Side-chain substitutions in a nanobody modelled against an archaeal DUF2096 domain-containing protein

The starting design was a 114-residue nanobody that sat against a largely helical surface of its target, an archaeal DUF2096 domain-containing protein, using all three complementarity-determining regions (CDRs) and part of its framework. All structures, and all effects on binding, were computed rather than measured.

The target sequence was: MSSYENVWRALAELITEFRRRNLGIPPQVMDDLRSAKTLIEVLKLDPSVVETTERIEGYLRNVESYLLPVVQNEFEPSAAEEWMRRVEEAWRVLPRAREAPIRFVPGLPRGQHWVRIRVEELLNVDEVGEMAEEEGVSWRIEEDGYVLVYGEGTKVKSLIKRIAKKLRNEGEAV

The starting nanobody sequence was: QVQLQESGGGLVQAGGSLRLSCAASGSISSINAMGWYRQAPGKQREFVAISNNTYEFYAGSVKGRFTISRDNAKNTVYLQMNSLEPEDTAVYYCNVLASYVLYWGQGTQVTVSA

A model of the two together, with the target as the first chain:
Amino acid sequence: MSSYENVWRALAELITEFRRRNLGIPPQVMDDLRSAKTLIEVLKLDPSVVETTERIEGYLRNVESYLLPVVQNEFEPSAAEEWMRRVEEAWRVLPRAREAPIRFVPGLPRGQHWVRIRVEELLNVDEVGEMAEEEGVSWRIEEDGYVLVYGEGTKVKSLIKRIAKKLRNEGEAV
Amino acid sequence: QVQLQESGGGLVQAGGSLRLSCAASGSISSINAMGWYRQAPGKQREFVAISNNTYEFYAGSVKGRFTISRDNAKNTVYLQMNSLEPEDTAVYYCNVLASYVLYWGQGTQVTVSA
């Protein structure tokens, strides 16, 4: 989520370069850059709002839709390649949801905390299930292959810390 | 992997009109923006117009005379050029931004005679 700031910053620095080169920037481009920044700040306060991420991406795409053709047309080839690569890399490091965002999990008791965990090669379903049972946290396999863990908030948080620690330790043992 | 085909150029008298078309094919689901640049003899290629998913931009020299429009179902961008002047004589290039890659057409000649 904070990775949208990296894209925003890359585009803002490119706009500074436009101004240094005396290249014009339409007011609509500046408006969209500001709107993206405002929504990035909203996302920091409430990261659950899916429509905000779609709007941020839309604004940032609009900004680059003007800037990138101009870069390729006006900048020296090596400078243009460097700026294009920088923008591409800013998008590439953005965390990406592999599946549609889930806003709510039906069938849970009210007041329960939940987390969806993507099972990877270093952590299997049996290990997640064992750790969940040891922490007093309920769990199940979802249709999309994710593992849902749910229960009392402090226990779910403790479980997540334990899973993260295990993944870090297994990566280090390589 | 995006291919562009311009059409609609030609010879026209000053005050006349032309409509340019540019059809995109290939990996078209990722198109963010489509637009037009032009290059007059002995000059740098210059921006004319661009359409993204939200709005259009125009160069000052063509604003009010040219209109960009886009048919997203056909992945085609149009440039309606009215009140043409000899100074509009140029090769007109379509461009497309798809993801982070820019594609350019081969160009279509527009010649405006006095």

Residues were numbered sequentially along each chain, not by an antibody scheme. In CDR2, Tyr55 and Phe57 covered a target patch formed by Pro26, Gln28, Val29, Asp32 and Tyr66, while Asn52 and Thr54 hydrogen-bonded to target Ser65 and Asn62, respectively. CDR1 rested on target Arg61 and Ser65. In CDR3, Leu97, Tyr100 and Leu102 lay along the target between Arg61 and Gln72 and reached across to its Met84, Glu88 and Trp91. Framework Tyr37, Arg45 and Trp104 met the target around Pro69, Gln72 and Asn73. Each mutant was built on and compared with the best design so far, termed the baseline.

With Tyr55Asn and Phe57Ser introduced in CDR2, the baseline remained the better predicted binder. Tyr55 had hydrogen-bonded to target Asp32 and the Gln28 backbone, and Phe57 had lain against target Pro26, Gln28, Val29 and Tyr66. The mutant could not be placed reliably. Small polar side chains probably could not cover this patch as the rings had, although their separate effects were unresolved.

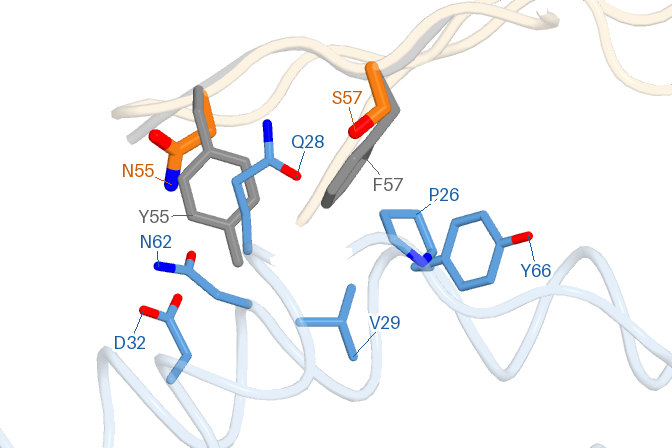
Tyr55Asn and Phe57Ser are overlaid on the baseline pose, with old side chains in gray, new ones in orange and target residues, including Pro26, Gln28, Asp32 and Tyr66, in blue. Throughout, dashed lines are the polar contacts of just the one model drawn; the description keeps to bonds found in a majority of the models.

Ala33Leu in CDR1 and Asn52Thr in CDR2 were made together, and the predicted outcome was a large decline in binding. Both original residues had met target Ser65, the alanine through packing and the asparagine through a hydrogen bond. No dependable complex emerged. Leucine may have crowded the helix, or the shorter threonine may have fallen short of the serine.

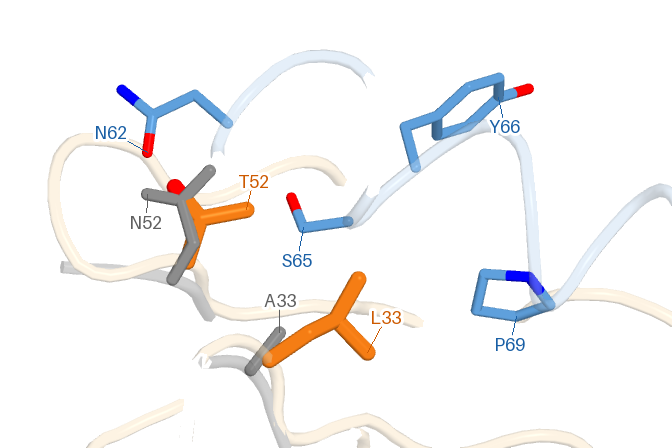
Ala33Leu and Asn52Thr are overlaid on the baseline pose near target Asn62, Ser65, Tyr66 and Pro69.

Given Asn52Asp and Tyr55Phe, the nanobody was expected to bind far worse. Its position on the target became uncertain. Aspartate put a charge in place of the amide that had bonded to target Ser65, and phenylalanine lacked the hydroxyl available for bonding to target Asp32. Either change could have been responsible.

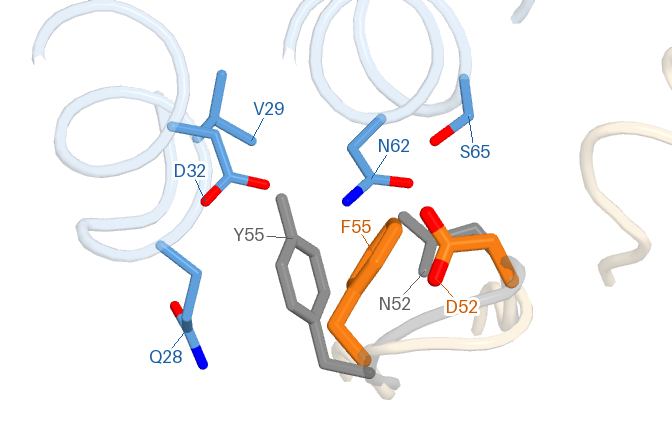
Asn52Asp and Tyr55Phe are superimposed on the baseline pose beside target Gln28, Asp32, Asn62 and Ser65.

Swapping in Asn95Arg at the base of CDR3 produced a much weaker predicted binder. Asn95 had only grazed target Pro69, and the mutant had no well-defined placement. A long, charged side chain was presumably hard to accommodate beside that nonpolar ring.

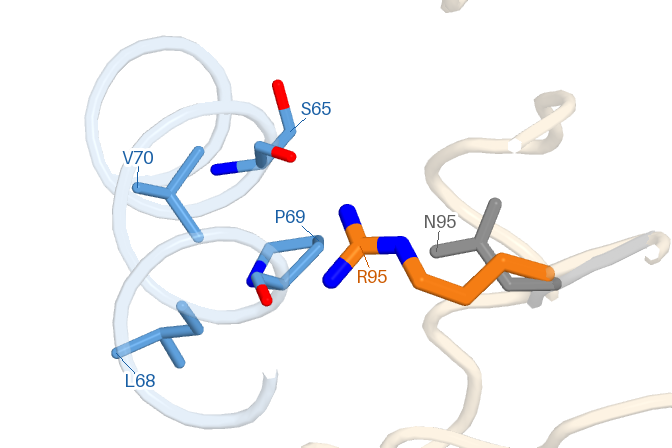
Asn95Arg is overlaid on the baseline pose near target Ser65, Leu68, Pro69 and Val70.

Modelling suggested that Ile50Gly in CDR2 with Leu102Phe in CDR3 left recognition of the target about the same. Gly50 gave up the isoleucine's marginal contact with target Ser65 and Pro69, while Phe102 kept the leucine's packing on target Pro69, Gln72 and Met84 and added Leu68. Nearby, binder Leu97 shifted from target Glu64 and Ser65 to Leu68. Gains and losses may have cancelled, and neither substitution was kept.

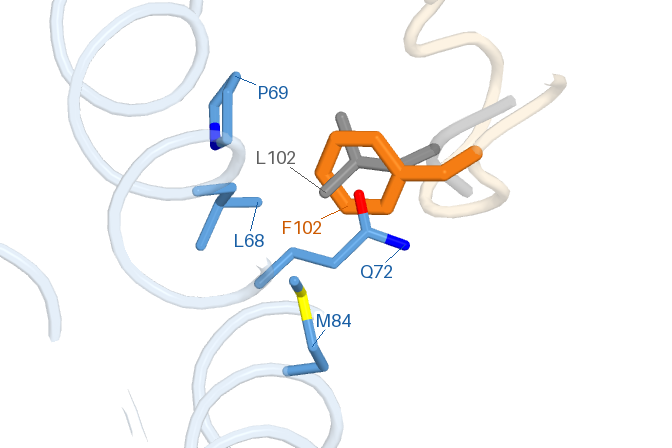
Leu102Phe is shown with target Leu68, Pro69, Gln72 and Met84.

The computed consequence of Leu97Lys in CDR3 was greatly weakened binding. Leucine had packed against target Glu64 and Ser65. Lysine might in principle have paired with the glutamate, but no trustworthy arrangement was found, which suggested that this position tolerated a positive charge poorly.

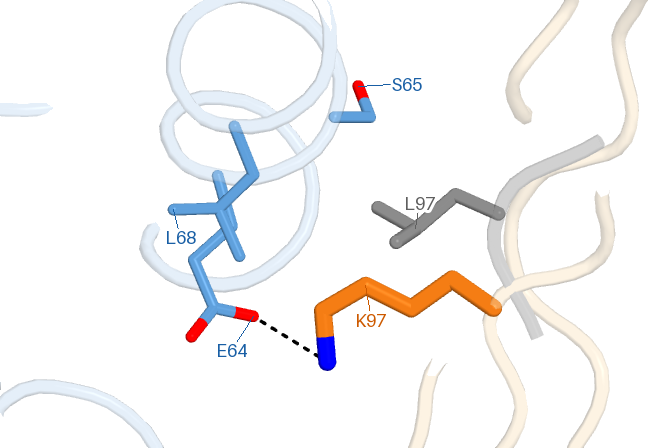
Leu97Lys is shown with target Glu64, Ser65 and Leu68.

When Ile50Tyr was introduced, the baseline was still predicted to bind better. Ile50 had lightly brushed target Ser65 and Pro69, and the mutant's contacts could not be established. Since glycine had been tolerated here alongside Leu102Phe, excess bulk was a plausible explanation.

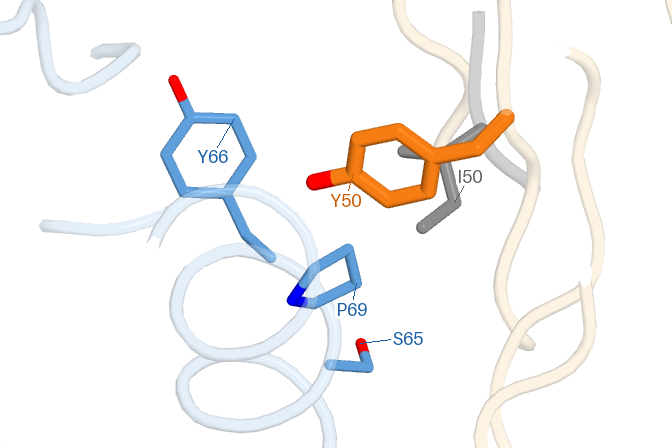
Ile50Tyr is shown with target Ser65, Tyr66 and Pro69.

Glu56Asp was made in CDR2, and the outcome was an improvement in predicted binding. Both acidic side chains only skirted target Gln28, while binder Leu97 exchanged its contact with target Ser65 for Leu68. These small differences did not explain the gain. The mutant became the baseline, carrying Asp56 forward.

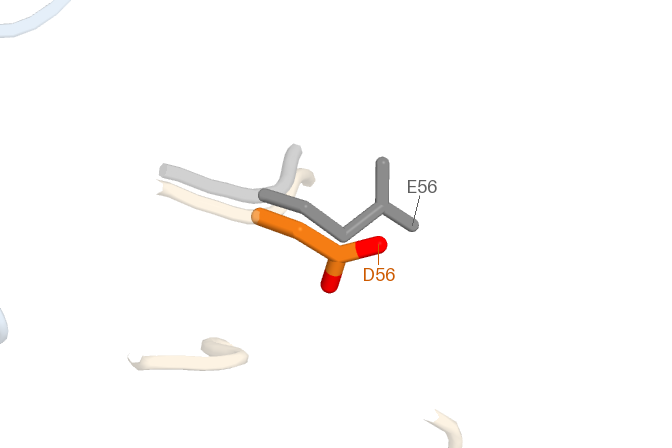
Glu56Asp is shown with no target residue close enough to be drawn.

With Thr54Gly in CDR2, the nanobody was expected to bind far worse. Thr54 had hydrogen-bonded to target Asn62, and the mutant settled into no convincing orientation. Glycine removed the side-chain hydroxyl and may also have loosened the loop that presented the neighbouring Tyr55.

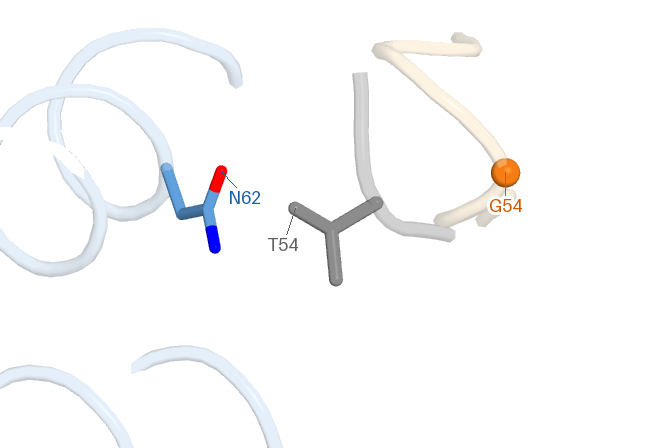
Thr54Gly is overlaid on the baseline pose beside target Asn62.

Swapping in Leu97Phe gave a weaker predicted binder. The ring preserved the leucine's contact with target Leu68 and added Ser65, but binder Asn52 lost its own packing against that serine. In these surroundings, the larger side chain may have gained contact at the expense of CDR2.

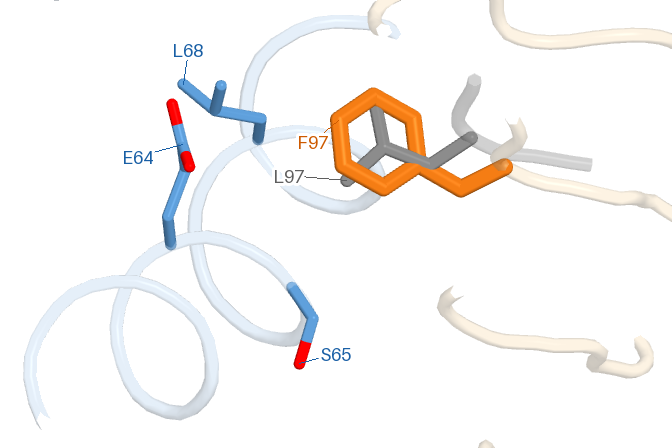
Leu97Phe is shown with target Glu64, Ser65 and Leu68.

The model indicated that Tyr55Asn alone severely hindered recognition. In the baseline, Tyr55 lay against target Gln28, Asp32 and Asn62 and hydrogen-bonded to Asp32. Asparagine retained the bond but none of the packing, and a new contact between framework Phe47 and target Tyr66 did not compensate. This implied that much of the tyrosine's value lay in the surface of its ring.

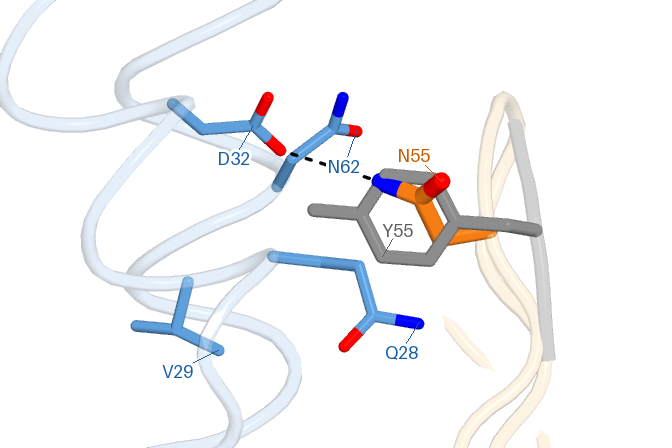
Tyr55Asn is shown with target Gln28, Val29, Asp32 and Asn62.

The predicted consequence of Tyr55Gly was sharply weakened binding. Glycine left no side chain to cover target Gln28 and Asn62 or to bond with Asp32, and the complex could not be modelled with confidence. The result was consistent with a need for a large ring here.

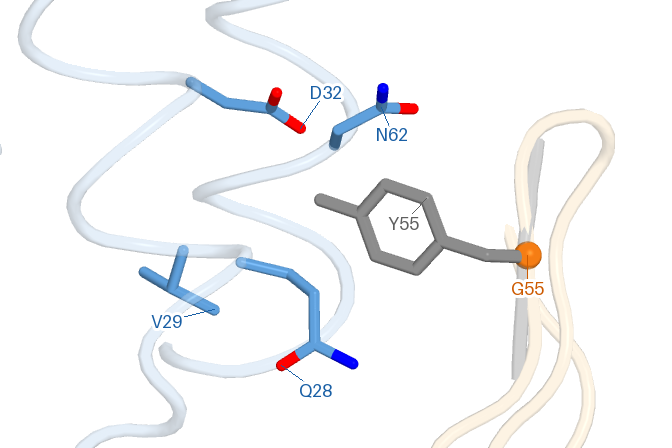
Tyr55Gly is superimposed on the baseline pose near target Gln28, Val29, Asp32 and Asn62.

Against a mutant carrying Phe57His and Leu102Thr, the baseline was by far the better predicted binder. His57 held on to target Pro26 but lost Val29 and Tyr66, and Thr102 kept target Pro69 but lost Gln72 and Met84. New contacts elsewhere, including a hydrogen bond from binder Asn52 to target Asn62, were not enough. Both substitutions set smaller, more polar groups against largely hydrophobic patches, so either could have contributed.

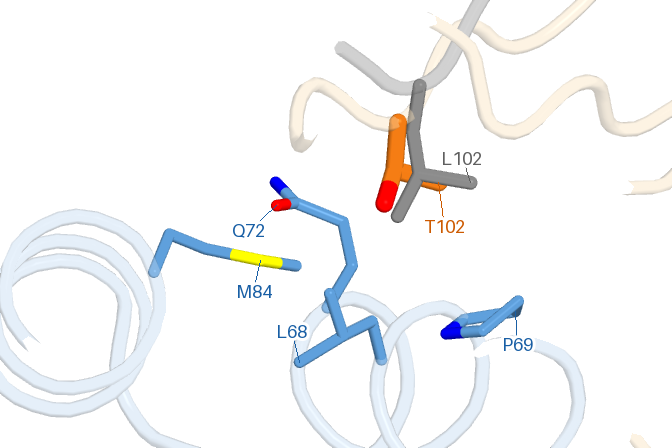
Leu102Thr is shown with target Leu68, Pro69, Gln72 and Met84.

Asn32Asp in CDR1 was combined with Tyr55Lys, and the computed outcome was a steep decline in binding. Binder Asn32 had made only glancing contact with target Arg61 and Ser65. The new charges could conceivably have paired with target Arg61 and Asp32, yet no reliable binding mode appeared. Loss of the ring at binder position 55 was a likely factor, although it was not isolated here.

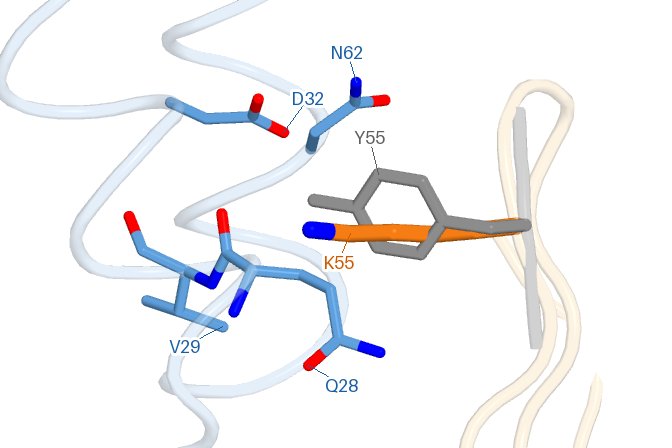
Tyr55Lys is overlaid on the baseline pose near target Gln28, Val29, Asp32 and Asn62.

Given Ile50Gln and Thr54Asn, the nanobody was expected to bind worse. Gln50 traded packing on target Pro69 for a hydrogen bond to the Ser65 backbone, while Asn54 lost the threonine's bond to target Asn62. Binder Ala33 and Asn52 also lost their hold on target Ser65. The pair thus appeared to disturb more of the polar network than it replaced.

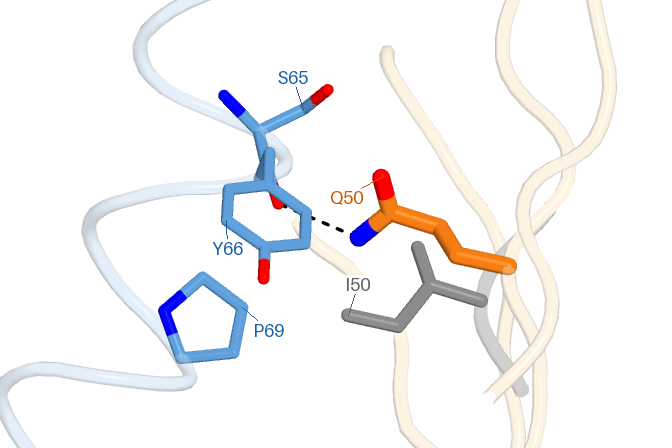
Ile50Gln is shown with target Ser65, Tyr66 and Pro69.

Swapping in Leu97Phe together with Leu102Ile yielded a stronger predicted binder. Phe97 spread from target Leu68 onto Glu64, Ser65 and Pro69, while Ile102 retained target Pro69, Gln72 and Met84. Binder Phe47 and Ile50 gained contact with target Tyr66, and binder Tyr100 bonded to target Glu64 but no longer packed against Trp91. Because Leu97Phe alone had fared worse on the same baseline, Ile102 made the difference in this context, perhaps because its branching let the ring seat better. Leu102Ile was not tested alone, and both substitutions entered the baseline.

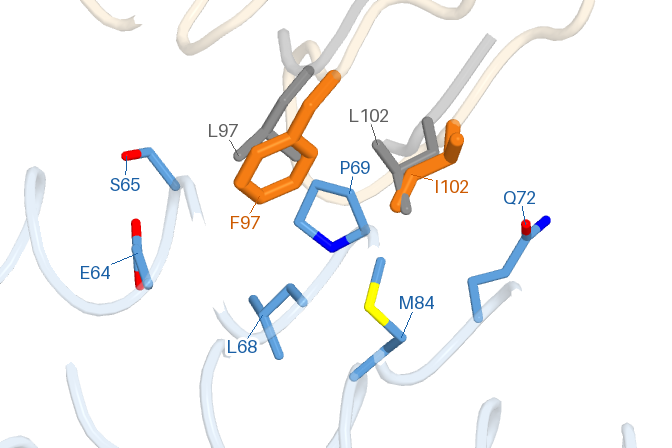
Leu97Phe and Leu102Ile are shown with target Glu64, Ser65, Leu68, Pro69, Gln72 and Met84.

Modelling suggested that Tyr55Trp enhanced recognition. Tryptophan kept the hydrogen bond to target Asp32 and the packing on Gln28 and Asn62, and now lay against Val29 rather than Asp32. Binder Phe57 relinquished target Val29, and framework Tyr37 gained a bond to the backbone of target Val70. The indole probably suited this site by combining a broader ring with a hydrogen-bond donor, and it was retained.

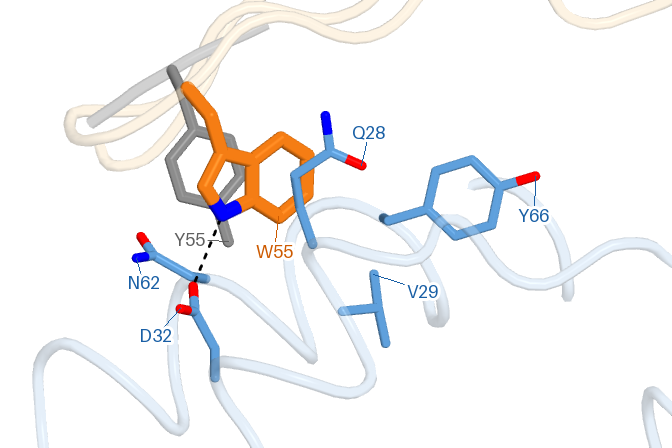
Tyr55Trp is shown with target Gln28, Val29, Asp32, Asn62 and Tyr66.

The best design overall therefore carried Tyr55Trp, Glu56Asp, Leu97Phe and Leu102Ile. It was predicted to bind far better than the starting nanobody, through a confidently modelled interface.

Its sequence was: QVQLQESGGGLVQAGGSLRLSCAASGSISSINAMGWYRQAPGKQREFVAISNNTWDFYAGSVKGRFTISRDNAKNTVYLQMNSLEPEDTAVYYCNVFASYVIYWGQGTQVTVSA

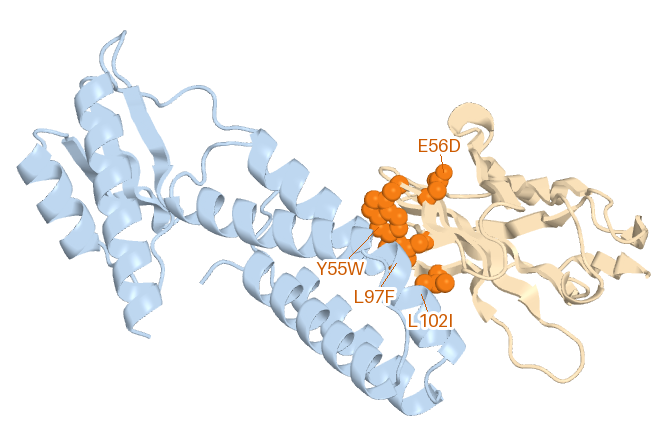
The whole final complex is shown with the target in pale blue, the nanobody in pale orange and the side chains that differ from the start as orange spheres.

Taken together, the predictions favoured a binder with polar contacts to target Asn62 and Ser65, flanked by aromatic and hydrophobic packing. In CDR2, they favoured a large aromatic hydrogen-bond donor at position 55, preferably tryptophan, with Phe57 against target Pro26 and Tyr66, and Asn52 and Thr54 supplying the central hydrogen bonds. The evidence for positions 52 and 57 came only from paired substitutions, and the preference for aspartate at 56 remained unexplained. In CDR3, they favoured hydrophobic residues at 97 and 102, chosen as a pair to cover target Leu68, Pro69 and Met84, with phenylalanine and isoleucine the best combination tried. Binder Tyr100 and framework Tyr37, Arg45, Phe47 and Trp104 completed the interface but were never varied. The predictions argued against removing the ring at binder position 55, placing glycine at 54 or tyrosine at 50, introducing a positive charge at 95 or 97, and making 57 and 102 more polar together.